# An antibody Fv against the molybdopterin synthase catalytic subunit

A tryptophan on a β-strand is the landmark of this site on the molybdopterin synthase catalytic subunit from Luteolibacter. The site also takes in a loop tyrosine, a loop aspartate and two helical stretches. All structures and outcomes here come from prediction, and real binding may differ.

Target: MHIEIHFTFESIQRPAANFPNREIGTELEFQGIVRELENGRALQGLQYEAYEPMARQVLAKHFAELAQIHPCESVIFIHRLGWVPVGEASLYIRVLSAHRGEALSFLAESVNRLKLDVPIWKQVKEP

Starting Fv: VH: EVQLVESGGGLVQPGGSLRLSCAASGFTVDDYVIHWVRQAPGKGLEWVAGIYLYVDFTYYADSVKGRFTISADTSKNTAYLQMNSLRAEDTAVYYCARAPLKGPLILEYWGQGTLVTVSS VL: DIQMTQSPSSLSASVGDRVTITCRASQDINRNLAWYQQKPGKAPKLLISWASSLQSGVPSRFSGSGSGTDFTLTISSLQPEDFATYYCQQTKELPATFGQGTKVEIK

In silico complex, binder last:
Amino acid sequence: MHIEIHFTFESIQRPAANFPNREIGTELEFQGIVRELENGRALQGLQYEAYEPMARQVLAKHFAELAQIHPCESVIFIHRLGWVPVGEASLYIRVLSAHRGEALSFLAESVNRLKLDVPIWKQVKEP
Amino acid sequence: EVQLVESGGGLVQPGGSLRLSCAASGFTVDDYVIHWVRQAPGKGLEWVAGIYLYVDFTYYADSVKGRFTISADTSKNTAYLQMNSLRAEDTAVYYCARAPLKGPLILEYWGQGTLVTVSS
Amino acid sequence: DIQMTQSPSSLSASVGDRVTITCRASQDINRNLAWYQQKPGKAPKLLISWASSLQSGVPSRFSGSGSGTDFTLTISSLQPEDFATYYCQQTKELPATFGQGTKVEIK
């Protein structure tokens, strides 16, 4: 499986549609979008921080394990760091596979593992 | 209640080896990142190594890379620091500590420390 | 690596004094700073995270401020139990790095 893990401080750019072979039948894309919170306040964005070396290793381990369970051809993971305004993506994941079932399962479990233990976190800029 | 207890410190000659243990209670060692931090006599704090056993993540300070190995054993709920090729500058009290899985490296729980002395 | 420099190295103060300790980072760390208290023969104790967030159970006479490269720990009215060594730590990147420490002694 081809694994790409990227961190950026700029707006996420959708990766080019360069498929590794002609057996690809599914392109699944996911974006996590920063939303306005409802605790009586409108937020303008979120500050994202990470330990990039640790985050890479934890993500790479999870993707390698998930590839054994849900065989896919490629995953591209992009997380934006720094200030991310409301309405903009903080997270992008693209999964390529021959059939949709593997890609759907791989993506769902990837998001669950990201939330569990990957050292990427957010802070509200104002209390 | 969360507790961390270090053991295995002692006197060792330069070039020697020593294995430290960090016994955890009140939590499962592979559910958190376990860290080692050391403090030379009369000196400040120095981070040494960290392990997240669930995904086989380890990370080391440059000062100890290639000489120290951090590990953990879930069946004993214990983390370890194997220290090889010891030098006089490795003399310190060694603490183990627990940090949250997600978030900045903030050391909320500490053991009592174990003294390692590297001397002829 | 991010270098952390504390000032002063030591200070003498009386009970009731206002004490200020500073910490400088070698590069912008936003508010990624923690403060620890350490008494002789004991492990460090976390006081403050995110430059200014007081940990549960820490007395309100402790406060932290700053962002970017310059940070301050303040004890508004020093108590007998506050005579200790204080360390700052940057939490922005690995490896974690600490200031050299500030020893607060009885005058």

Binder residues carry HC (heavy chain) or LC (light chain), and unprefixed residues are the target's. Numbering is sequential along each chain. Each mutant is made from, and compared with, the best design so far, the incumbent.

Initially CDR-H2 lies against the helix bearing M54, V58 and K61. CDR-H3 reaches Y51, D117 and W121, while the light chain meets E49, Y51 and Q123.

## The strands and the rim

The first mutant combines HC G103->V, LC N30->Q and LC R31->E, and is predicted to be tolerated, without benefit. In CDR-H3, valine rests on W121, which glycine only grazed. In CDR-L1, glutamine packs against Q47 and E49, and the glutamate's backbone hydrogen-bonds to Q123. HC Y52 meanwhile leaves D117, so gains and losses may cancel.

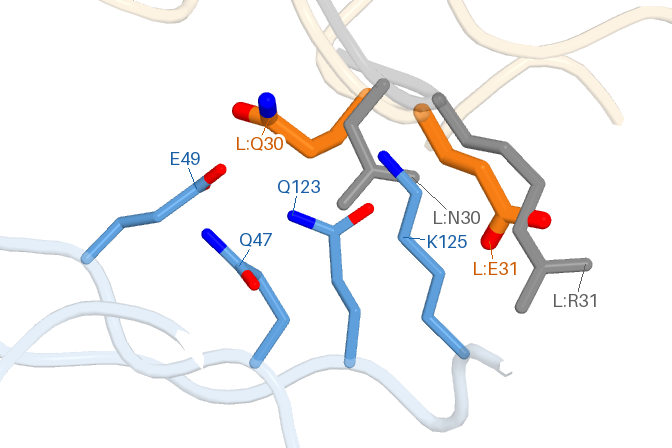
LC N30->Q and LC R31->E near Q47, E49, Q123 and K125, with the old binder superposed on the new pose, old side chains gray, new ones orange and target residues blue. Dashes in these pictures mark polar contacts in a single prediction; the text counts only contacts that most of the models share.

HC D30->S leaves predicted affinity essentially unchanged. Neither side chain at this CDR-H1 position makes lasting contact with the target, which probably explains why the charge is dispensable.

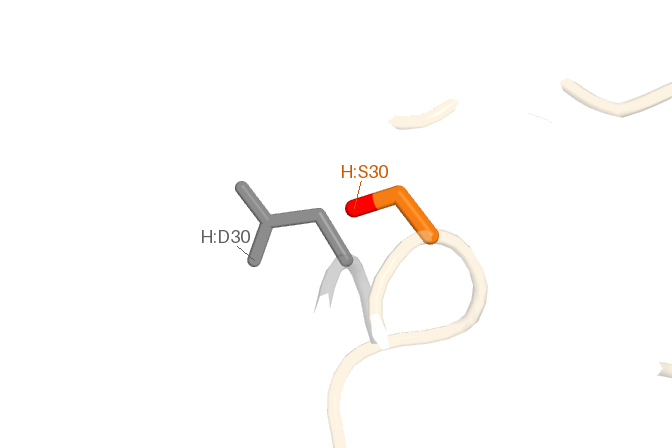
HC D30->S, with no target residue near enough to draw.

With LC L94->E in CDR-L3, the modelled interface deteriorates. Both residues pack on Y51, but a carboxylate is costly to desolvate and plausibly suits an aromatic neighbour less well than leucine does.

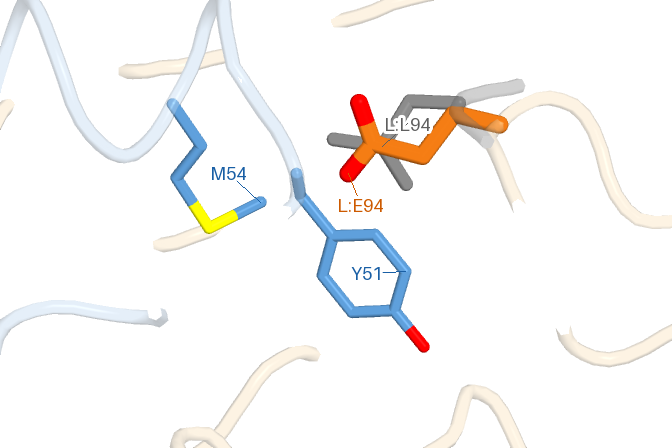
LC L94->E beside Y51 and M54.

## The heavy-chain loops, from Y51 to D117

Together, HC Y54->A, HC K102->E and HC L105->I are predicted to be severely damaging. The mutant cannot be placed reliably, so only the old contacts offer clues. HC Y54 skimmed H62 and D117, HC L105 lay on Y51, and HC K102 hydrogen-bonded to the backbone of L114, V118 and I120. Backbone carbonyls welcome an ammonium group and repel a carboxylate, making the charge reversal the leading suspect, though it is not isolated.

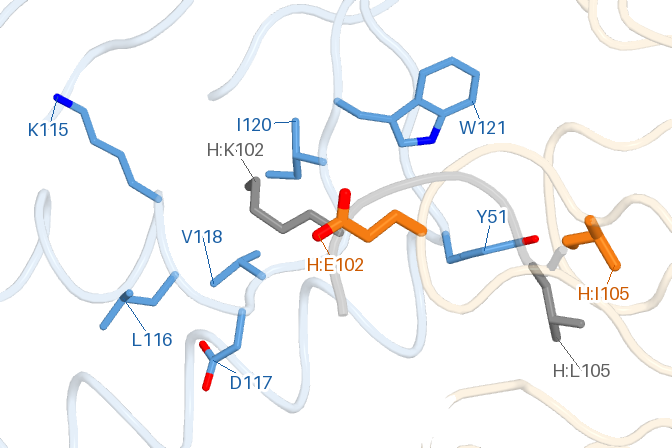
HC K102->E and HC L105->I, with Y51, K115, L116, D117, V118, I120 and W121.

Predicted affinity decreases with HC V55->L and HC L105->N. Leucine at HC 55 keeps V58 but trades K61 for D117, while asparagine at HC 105 loses both the packing and the backbone hydrogen bond to Y51. Extra bulk against the helix or a polar group in a hydrophobic spot could be responsible.

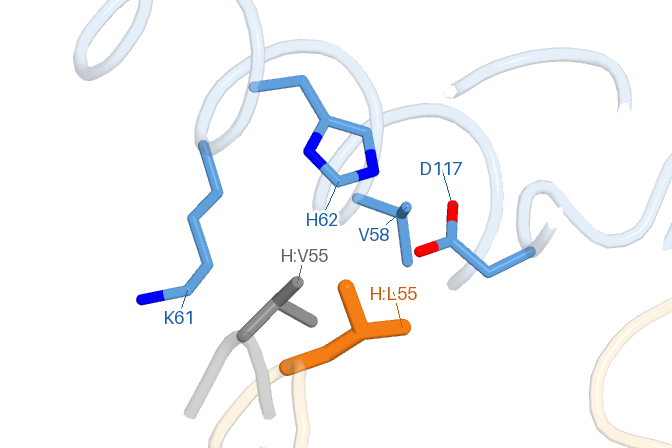
HC V55->L among V58, K61, H62 and D117.

HC V55->Y alone is predicted to destabilize the complex. Tyrosine retains V58 and K61 and adds hydrogen bonds to H62 and D117. However, HC F57 slips off M54, and HC Y52 and HC K102 lose their hydrogen bonds to D117 and V118, respectively, the lysine bonding to the K115 backbone instead. As with leucine, a larger side chain may unsettle its neighbours.

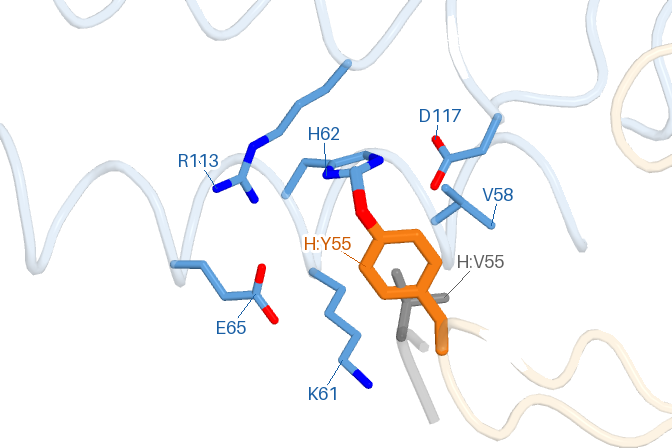
HC V55->Y with V58, K61, H62, E65, R113 and D117.

The modelled interface deteriorates sharply with HC L101->Y and HC P104->G. Leucine had packed on D117 and proline on W121, and no dependable pose remains. Glycine may loosen CDR-H3, or tyrosine may crowd it; the pair cannot be separated.

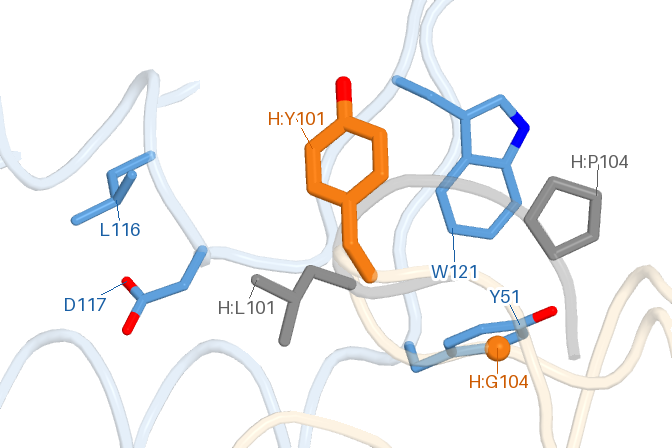
HC L101->Y and HC P104->G near Y51, L116, D117 and W121.

HC Y52->L is predicted to be neutral. This CDR-H2 position gives up V58 and its hydrogen bond to D117, and packs on M54 instead. The hydrogen bond thus appears expendable, perhaps offset by the hydrophobic contact with methionine.

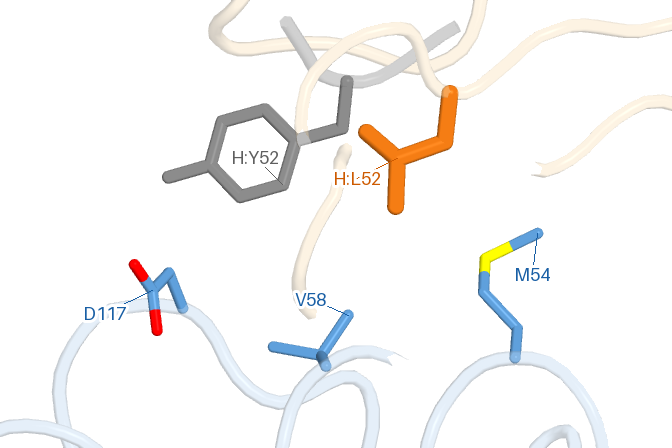
HC Y52->L with M54, V58 and D117.

Combining HC Y52->N, HC L105->V and LC R31->I increases predicted affinity, and this mutant becomes the incumbent. Asparagine, like leucine, lies against M54. Isoleucine packs on Q123, where arginine had no steady partner. Valine lets go of Y51, so that contact is evidently not essential. The unchanged HC Y54 now packs on K61 and hydrogen-bonds to H62 and E65, possibly because a smaller HC 52 lets the loop settle. No single substitution can take the credit.

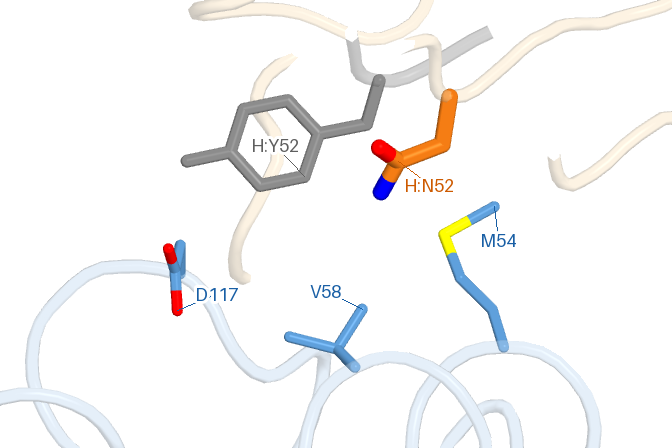
HC Y52->N with M54, V58 and D117.

HC L101->R with HC V105->F is predicted to be advantageous, and both are carried forward. Arginine preserves the packing on D117 and adds a salt bridge. Phenylalanine reaches Y51 and M54, which valine did not. A cation facing an aspartate and a ring facing hydrophobic side chains both make chemical sense, and either may drive the gain.

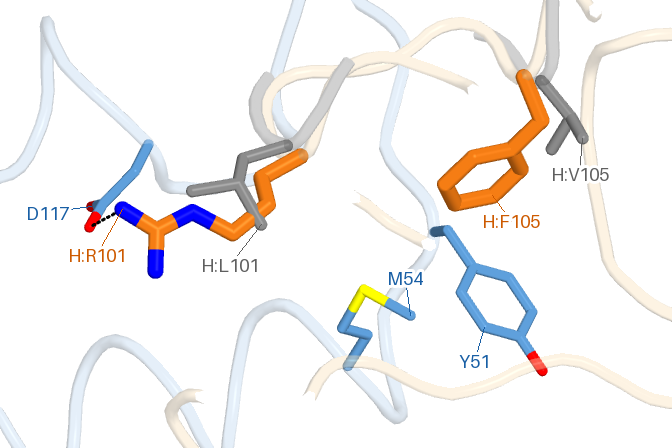
HC L101->R and HC V105->F with Y51, M54 and D117.

## Around W121

Predicted affinity decreases steeply with HC P104->I and LC N30->D. Isoleucine moves to Y51 and M54, away from the proline's partner W121, and HC F105 loses both of those residues. In the incumbent, LC N30 hydrogen-bonds to E49; aspartate puts a like charge there, although it gains a salt bridge to K125. Repulsion may contribute, but both mutants lacking the proline fare very poorly, suggesting that it shapes CDR-H3.

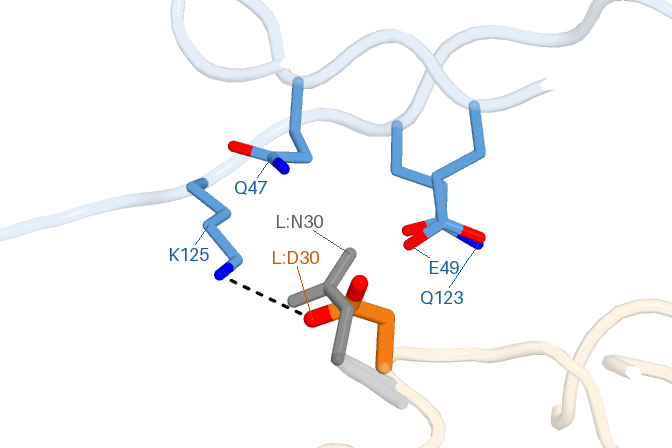
LC N30->D among Q47, E49, Q123 and K125.

HC G103->Y is predicted to stabilize the complex, giving a new incumbent. Glycine only brushed P119 and W121, whereas tyrosine packs on the tryptophan, and HC P104 shifts from W121 to M54. This single substitution suggests that the indole rewards a broad aromatic partner. Valine also reached W121 without net benefit, though it came with other substitutions in a different background.

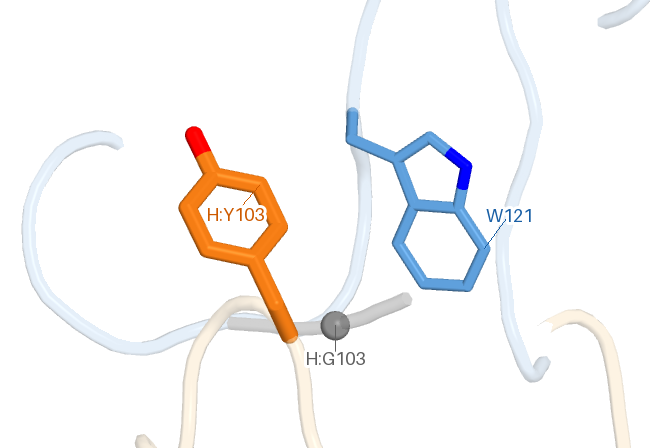
HC G103->Y beside W121.

## The helix and the Q123 edge

With HC Y54->R, the modelled interface holds about level, and the incumbent stays. Tyrosine packed along V58, K61, H62 and E65, hydrogen-bonding to the last two. Arginine keeps the backbone hydrogen bond to K61 and forms a salt bridge with E65. Lost packing and the nearby positive charges of K61 and R113 probably offset that gain.

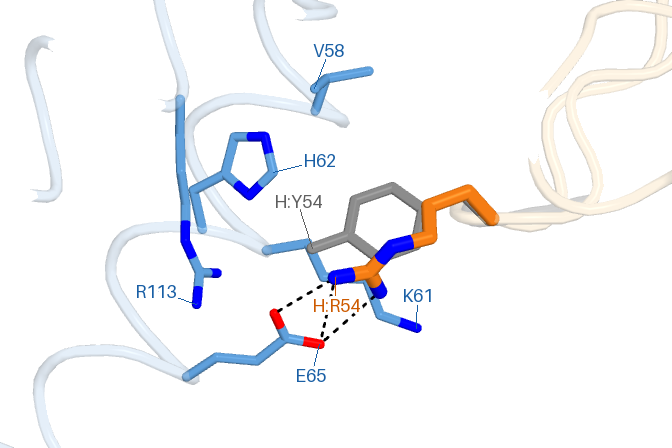
HC Y54->R with V58, K61, H62, E65 and R113.

LC I31->T with LC L94->A is predicted to be tolerated but brings no advantage, so neither is kept. Threonine replaces packing on Q123 with hydrogen bonds, apparently an even trade. Alanine still touches Y51, which suggests that the earlier difficulty with glutamate came from charge rather than the loss of leucine's bulk.

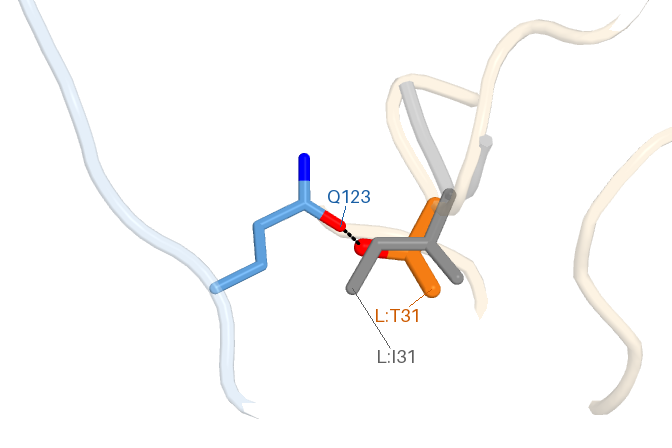
LC I31->T beside Q123.

## What the site asks of a binder

The best design overall carries HC Y52->N, HC L101->R, HC G103->Y, HC L105->F and LC R31->I. Its modelled interface is confidently placed and greatly improved over the start.

Final Fv: VH: EVQLVESGGGLVQPGGSLRLSCAASGFTVDDYVIHWVRQAPGKGLEWVAGINLYVDFTYYADSVKGRFTISADTSKNTAYLQMNSLRAEDTAVYYCARAPRKYPFILEYWGQGTLVTVSS VL: DIQMTQSPSSLSASVGDRVTITCRASQDININLAWYQQKPGKAPKLLISWASSLQSGVPSRFSGSGSGTDFTLTISSLQPEDFATYYCQQTKELPATFGQGTKVEIK

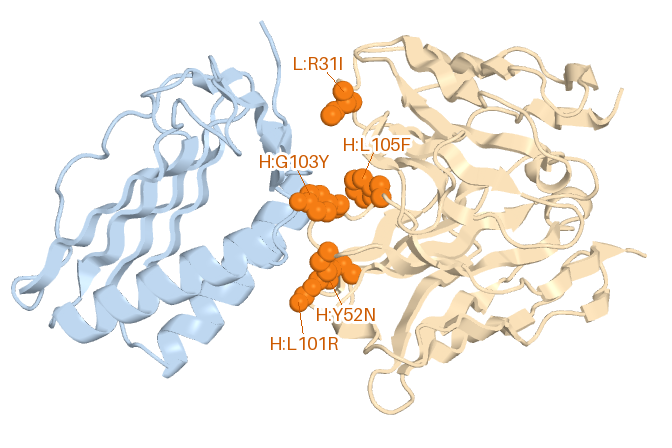
The final complex, with the target pale blue, the binder pale orange and side chains that differ from the start as orange spheres.

The predictions favor a CDR-H3 with two cations: lysine at HC 102 for the backbone of L114, V118 and I120, and arginine at HC 101 for D117. They also favor tyrosine at HC 103 against W121, proline at HC 104 and phenylalanine at HC 105 against Y51. Of these, only the tyrosine is tested alone.

Along the helix, they favor a compact valine at HC 55 and a residue that reaches E65 at HC 54, either tyrosine or arginine. HC 52 accepts smaller side chains facing M54, where HC F57 also packs. On the light chain, isoleucine or threonine suits LC 31 beside Q123, and leucine or alanine suits LC 94 beside Y51.

The models argue against bulk at HC 55 and glutamate at LC 94. On less direct evidence, they also discourage acidic residues at HC 102 or LC 30 and replacement of the CDR-H3 proline at HC 104, where the loop's shape may matter as much as any contact.